A minibinder against a bacterial nucleotidyltransferase

The surface this binder covers, on a bacterial nucleotidyltransferase, runs from the end of a helix across neighbouring strands to nearby loops. It mixes acidic and basic side chains with patches of exposed hydrocarbon.

Here is the target: MDIAVNLVQAYLRVNGYLTITEFEVQRRRSDGTYETATDVDIIALRLPGQVYQGDPHEDPDCQMLLIRDEELRLGPDVIDVILGEVKEGQAEFNPGLKRHEVLHSVLRRLDWLYASPLDEVVDAVHRHGLSENPARGSGIVRTRLVAFGRSPKTDLHTISLTHVVETMLDYLYQFEDILRPATYKNPAPALLNLLVKTGFVIRKRD

And here is the starting design, a helical minibinder of 80 residues: SYSDEYKNAKTPEEFIALLEKSKAELEKIAKANPGNKRIDFVLSRAKEKLARLKKDPDDIDKLLLDHLADLIDKIVKANQ

Folding the sequences together gives this model.
Amino acid sequence: MDIAVNLVQAYLRVNGYLTITEFEVQRRRSDGTYETATDVDIIALRLPGQVYQGDPHEDPDCQMLLIRDEELRLGPDVIDVILGEVKEGQAEFNPGLKRHEVLHSVLRRLDWLYASPLDEVVDAVHRHGLSENPARGSGIVRTRLVAFGRSPKTDLHTISLTHVVETMLDYLYQFEDILRPATYKNPAPALLNLLVKTGFVIRKRD
Amino acid sequence: SYSDEYKNAKTPEEFIALLEKSKAELEKIAKANPGNKRIDFVLSRAKEKLARLKKDPDDIDKLLLDHLADLIDKIVKANQ
Repeated sequence: MDIAVNLVQAYLRVNGYLTITEFEVQRRRSDGTYETATDVDIIALRLPGQVYQGDPHEDPDCQMLLIRDEELRLGPDVIDVILGEVKEGQAEFNPGLKRHEVLHSVLRRLDWLYASPLDEVVDAVHRHGLSENPARGSGIVRTRLVAFGRSPKTDLHTISLTHVVETMLDYLYQFEDILRPATYKNPAPALLNLLVKTGFVIRKRD
Repeated sequence: SYSDEYKNAKTPEEFIALLEKSKAELEKIAKANPGNKRIDFVLSRAKEKLARLKKDPDDIDKLLLDHLADLIDKIVKANQ
């Protein structure tokens, strides 16, 4: 797994997302064989409402160490679906992921979330990079393309890797006394946690 | 069209004015079509975006507003 993808996955997870990485979108060729049309770096889903956020220093009943990052524009009653591309350089999207047929293939697996026809969701994401639809049941499903990289290159929603790193470090420093040294099995958050636990102060240079 | 107007808007004040105009038109259409879930949904989203922008004028989500404008145009066209 790419280390930048692993880091972004960790960032989304501490913000309450369920994540899948390196998702292969297949298509059938005219000769009947199957090929990978594109890879989706991250598919992430966040359910609203019952995601407990707390500080166990003040609430012994805190069940999950979750944060609520402003860059994610989280809201009540919003089911948030992110189709994410991660670049160590400029934040941008693989042209293959923006294609209508690829978006349809990915999003049909999540059709059960939407009260709107799937084609309307796909069309909006294709045209605007974002769709907001009634959820099945109650609430809203927000479906969006999000680019992660060092600097923005696209008009789509972007989150800088600098911000991702800063957010993860703030989280690790805030909970340093209650996160065990072997908390993470994934390399990116594990290395950051090791540096924090061994007494390093990590700062972005100007 | 609303799509054009929202796309061309630049300042929080312009977006607030567009959202108030959109909300007023949607309220008239909703009154004429009671129980229409699509109209009610779009009206609720316009109200929510207006309230957020008034509270925090620097919090402009351009992609979301462009999408909302497209939904508003579809409703307005269908009810003319």

At the start, the binder's third helix faces the target's Glu120 and the strand surface around Glu132. Its fourth helix lies by the target's Arg127, His128 and Leu130, and the loop between these helices meets the target's Arg73. All the structures are predicted, and every outcome comes from comparing computed interfaces, with nothing measured. Each round makes one substitution in the best design so far, which we call the parent.

We begin in the binder's third helix with Lys49→His. All told, this variant is predicted to bind the target more strongly. The lysine forms a salt bridge with the target's Glu132, and the histidine makes a hydrogen bond to the same residue. A shorter, less flexible side chain may meet that carboxylate at a smaller cost in freedom of movement. His49 is carried forward.

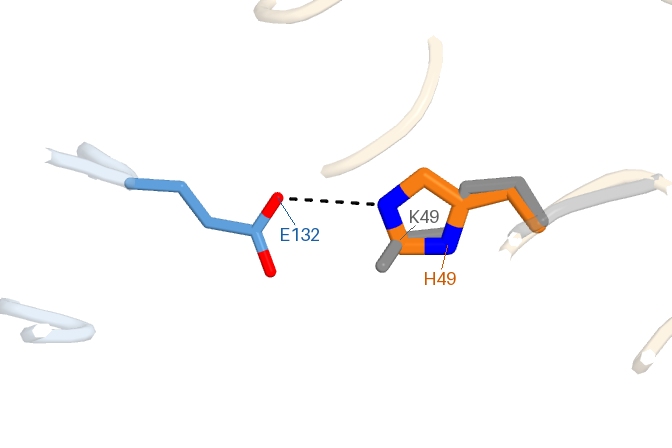
Lys49→His beside the target's Glu132, with the old side chain in gray, the new one in orange and the target in blue. Dashes in these pictures mark polar contacts in a single prediction; only those that persist from model to model count as bonds in the text.

Earlier in that helix comes Arg38→Val. The modelled complex suggests that this loosens binding relative to the parent. The arginine pairs with the target's Glu120, whereas valine, short and uncharged, finds no lasting partner. The binder's His49 also loses its hydrogen bond, and its Leu63 leaves the target's His157, so this salt bridge may help seat the whole binder. Arg38 stays.

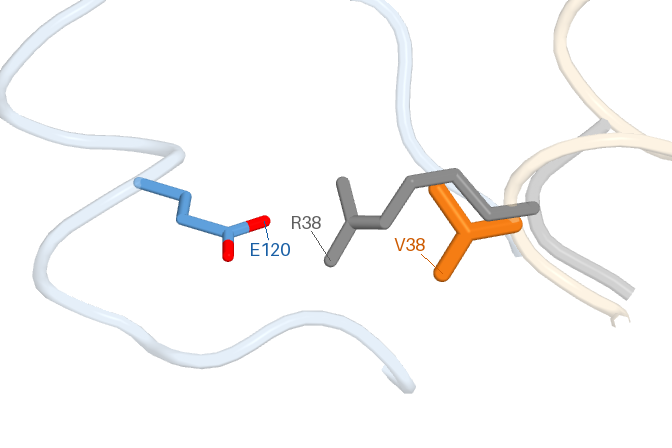
Arg38→Val, shown with the target's Glu120.

We move to the start of the fourth helix for Leu63→Pro. Modelled with the target, this variant seems a stronger binder. Leucine touches the target's Leu130, Leu156 and His157. Proline keeps only Leu156, while the binder's Asp66 comes to rest against the target's His128. Proline is often tolerated in a helix's first turn, and a smaller residue here may let the helix settle more comfortably. This becomes the parent.

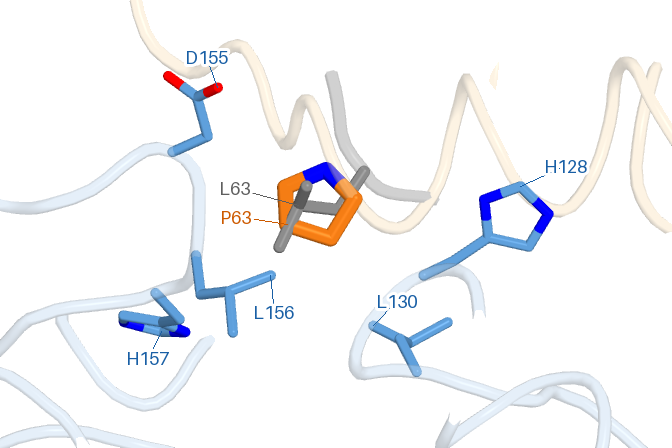
Leu63→Pro among the target's His128, Leu130, Asp155, Leu156 and His157.

Next is Lys7→Glu, in the binder's first helix. Predicted engagement with the target likely remains steady. Neither side chain makes a lasting contact with the target, which is probably why even a charge reversal has so little effect. We keep the parent.

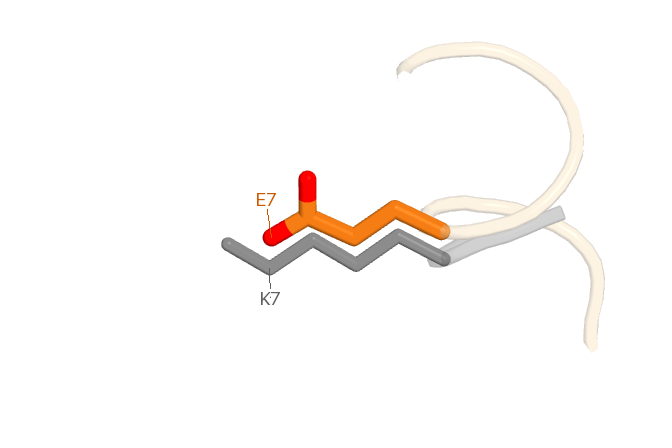
Lys7→Glu, with no target residue near enough to draw.

Back in the third helix, we have Arg45→Ile. Overall, this variant is expected to bind far more weakly. The arginine makes a salt bridge with the target's Glu132 and lies against its Ile140. With isoleucine, the binder can no longer be placed reliably, so we cannot read its new contacts. Losing both charge and reach is a plausible cause. Arg45 is retained.

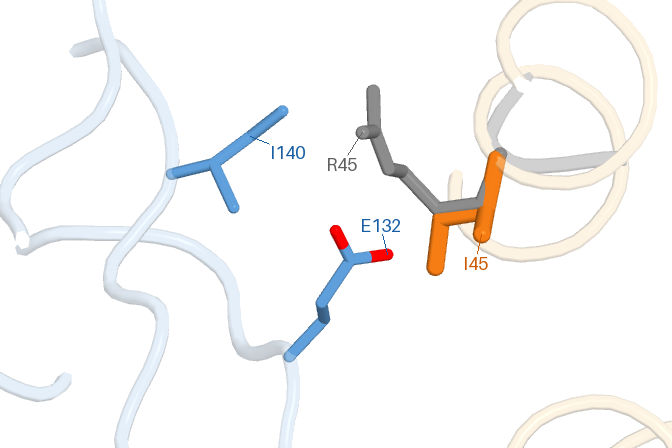
Arg45→Ile laid onto the parent's pose, with the target's Glu132 and Ile140.

In the loop before the fourth helix, the substitution is Asp59→Glu. The model suggests that binding is essentially unchanged. Aspartate forms a salt bridge with the target's Arg73, while the longer glutamate only grazes it. That pairing apparently contributes little, and the parent stands.

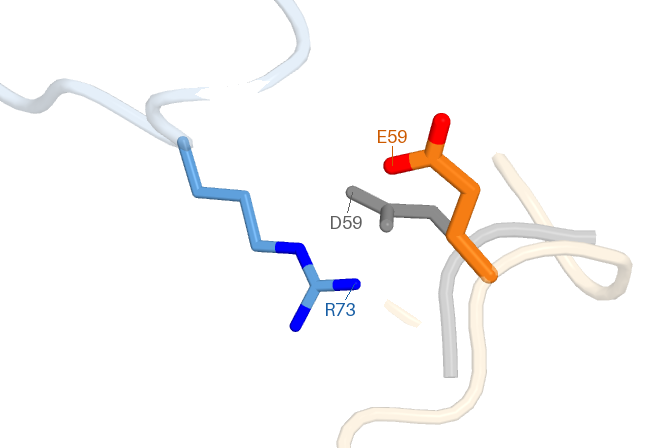
Asp59→Glu next to the target's Arg73.

Now take Asp70→Gln, in the fourth helix. In the computed complex, this looks like a weaker binder. The parent's aspartate has a salt bridge to the target's Arg127 and a hydrogen bond to its His128. Glutamine gives up the bridge, but hydrogen-bonds to the target's Asp123 and His128 and leans on the latter. Nearby, the binder's His67 shifts from the target's Leu130 to Ala124, and the binder's Pro63 picks up that leucine. The new contacts seem not to repay the lost charge pair, so Asp70 stays.

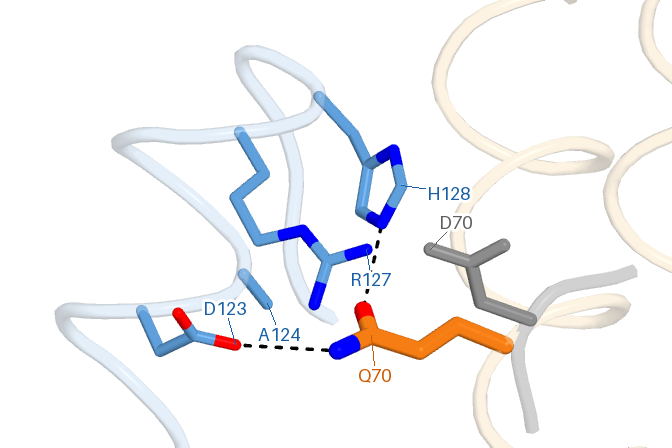
Asp70→Gln with the target's Asp123, Ala124, Arg127 and His128.

One helical turn back is Asp66→Glu. Engagement is predicted to hold about level. Aspartate rests against the target's His128, which glutamate hardly brushes, and the binder's Asp61 stops packing against the target's Arg73. Neither contact appears decisive, and the substitution is set aside.

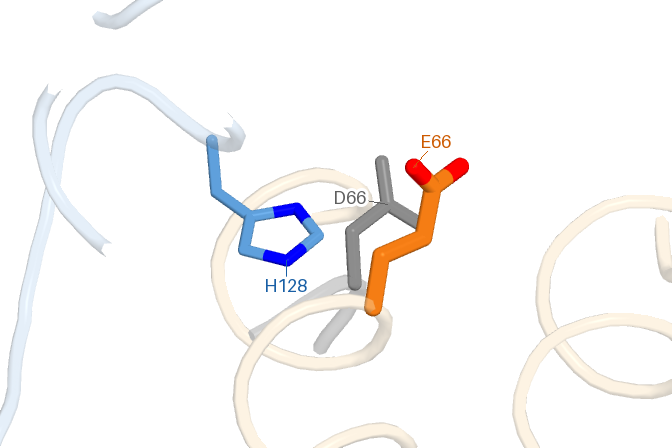
Asp66→Glu beside the target's His128.

The next round brings Phe41→Met, in the third helix. On balance, this variant is predicted to bind more weakly. Both side chains cover the target's Glu132, Asn133, Pro134 and Ile140, but the surroundings rearrange. The binder's Lys37 now reaches the target's Pro134 and Gly137 backbone, and its Arg45 packs against the target's Glu132. Meanwhile, the binder loses the His49 hydrogen bond and the packing of Asp61 and Asp66. A flat, rigid ring may position the helix on these strands better than a flexible chain does. We keep Phe41.

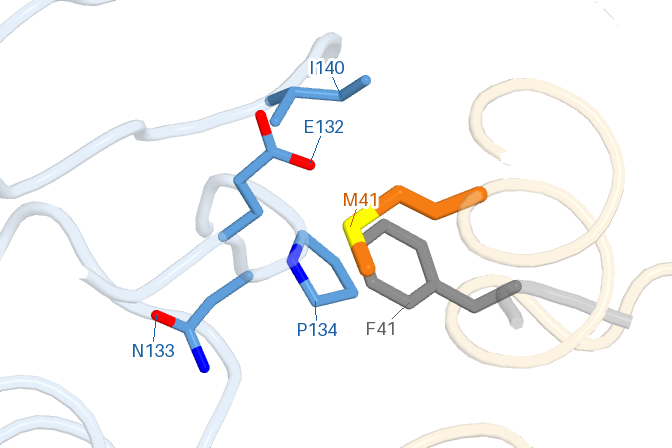
Phe41→Met over the target's Glu132, Asn133, Pro134 and Ile140.

We return to the fourth helix with Asp70→Gly. The modelled complex points to looser binding than the parent's. Without a side chain, the links to the target's Arg127 and His128 vanish, and glycine may also destabilize the helix. Since glutamine falls short here too, the missing negative charge is the simplest shared explanation. The aspartate remains.

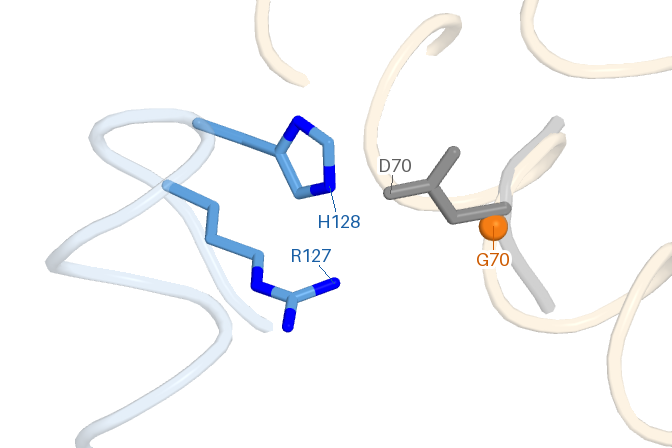
Asp70→Gly facing the target's Arg127 and His128.

At the head of that helix comes Pro63→Ser. Modelled in complex, the variant seems no different as a binder. It trades proline's contact with the target's Leu156 for packing against Leu130 and a hydrogen bond to the His128 backbone. This suggests that the earlier gain owes more to shedding leucine's bulk than to proline's ring. Pro63 stays in the parent.

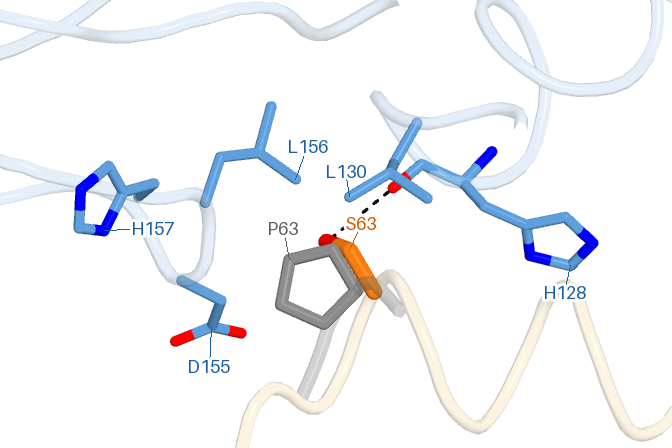
Pro63→Ser among the target's His128, Leu130, Asp155, Leu156 and His157.

In the binder's loop, we now have Asp59→Leu. Computed engagement likely stays where it is. The salt bridge to the target's Arg73 gives way to simple packing against that arginine. Together with the glutamate result, this argues that the position has no particular need for a charge pair. The parent is unchanged.

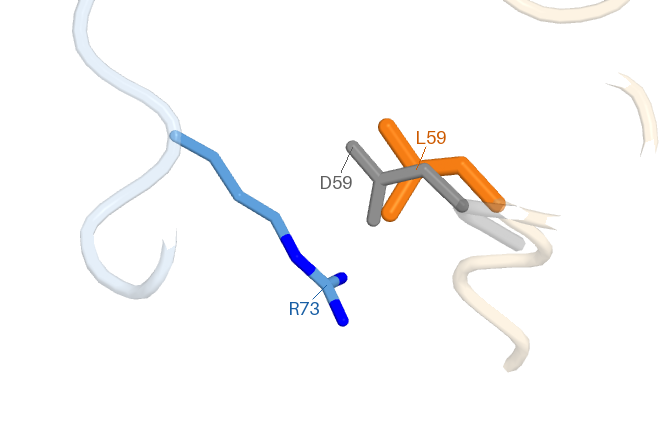
Asp59→Leu next to the target's Arg73.

Then comes Arg45→Phe, in the third helix. All told, predicted binding is much weaker. Where arginine spans the target's Glu132 and Ile140, phenylalanine leaves us with no trustworthy arrangement of the complex. A large aromatic group serves no better than isoleucine, which implies that hydrophobic bulk cannot stand in for the salt bridge. Arg45 stays.

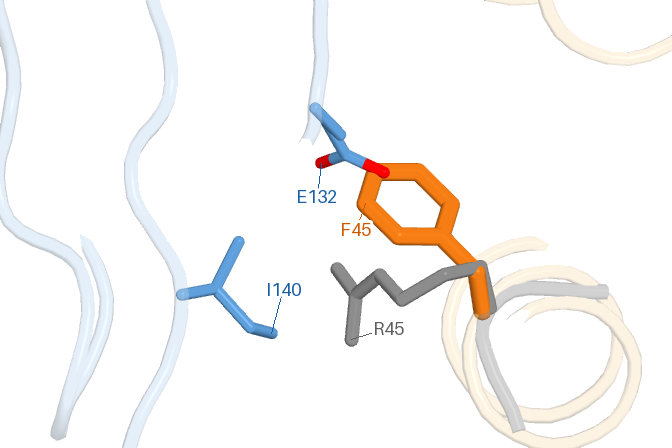
Arg45→Phe laid onto the parent's pose, with the target's Glu132 and Ile140.

In the fourth helix, consider His67→Arg. The model suggests a drastic loosening of binding. Histidine nestles against the target's His128, Leu130, Ser131 and Glu132, and hydrogen-bonds to the Glu132 backbone. With arginine, the prediction finds no convincing placement for the binder. The site probably suits a compact ring whose polar atom sits at just that distance from the strand. We keep His67.

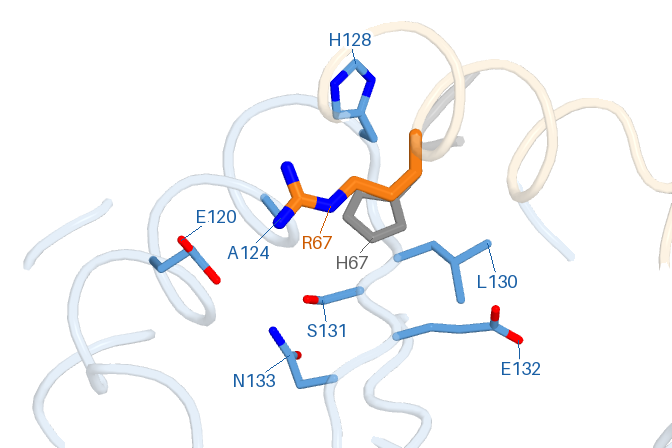
His67→Arg with the target's Glu120, Ala124, His128 and Leu130 through Asn133.

Further along the third helix is Arg52→Leu. Engagement is expected to remain much the same. The arginine sits near the target's Arg142, another positive charge, and leucine makes no persistent contact. However, the binder's Lys74 now approaches the target's Arg127, so one repulsion may replace another, or both may be minor. The substitution is not carried forward.

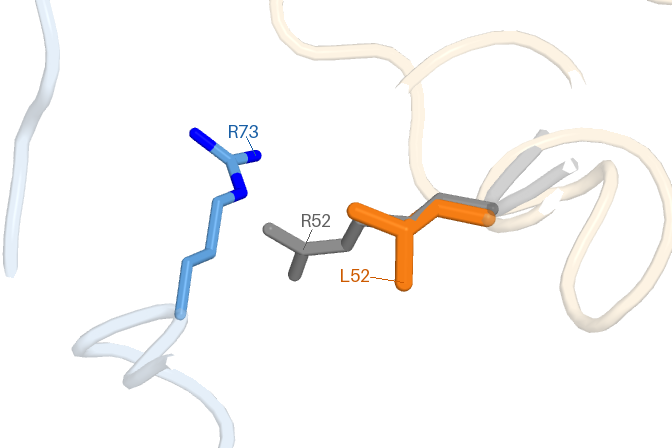
Arg52→Leu, shown with the target's Arg73.

Early in the fourth helix, we have Leu64→Ala. Taken as a whole, this variant is predicted to bind more strongly. Leucine touches the target's Leu130 and Glu132, and alanine keeps only Leu130. The binder's Arg52 now lies against the target's Arg73, its Pro63 reaches the target's Leu130, and its His67 moves from that leucine to the target's Ala124. Less bulk may allow a closer fit, although the last two shifts also occur with Asp70→Gln and cannot alone explain the gain. Ala64 is kept.

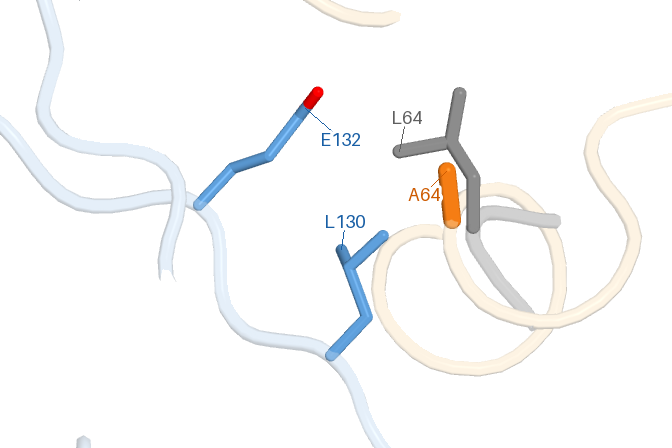
Leu64→Ala beside the target's Leu130 and Glu132.

The best design therefore combines Lys49→His, Leu63→Pro and Leu64→Ala. Its interface is modelled with confidence, and its predicted binding is far better than that of the starting design.

Here is its sequence: SYSDEYKNAKTPEEFIALLEKSKAELEKIAKANPGNKRIDFVLSRAKEHLARLKKDPDDIDKPALDHLADLIDKIVKANQ

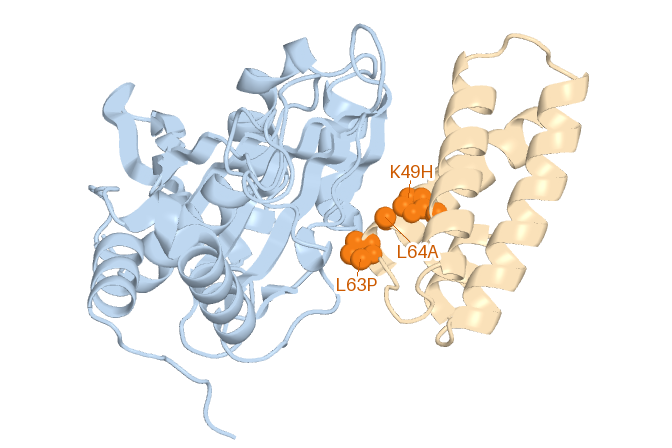
The final complex, with the target in pale blue, the binder in pale orange and the side chains from Lys49→His, Leu63→Pro and Leu64→Ala as orange spheres.

So what does this target want from a binder? The predictions favor an interface centred on the target's Glu132, with the binder's Arg45 pairing with its carboxylate and His67 bonding to its backbone. Around that centre, they favor a binder with an aromatic ring at position 41 and a hydrogen-bonding histidine at 49. They also favor complementary charges along the target's helix: the binder's Arg38 for the target's Glu120, and the binder's Asp70 for the target's Arg127.

Near the target's Leu130, smaller residues fare better than leucine, namely proline or serine at binder position 63 and alanine at 64. Binder positions 7, 52, 59 and 66 tolerate the substitutions tried. The changes to avoid, on these predictions, are removing the charge at 38 or 70, exchanging the ring at 41 for a flexible chain and, above all, putting a hydrophobic residue at 45 or an arginine at 67.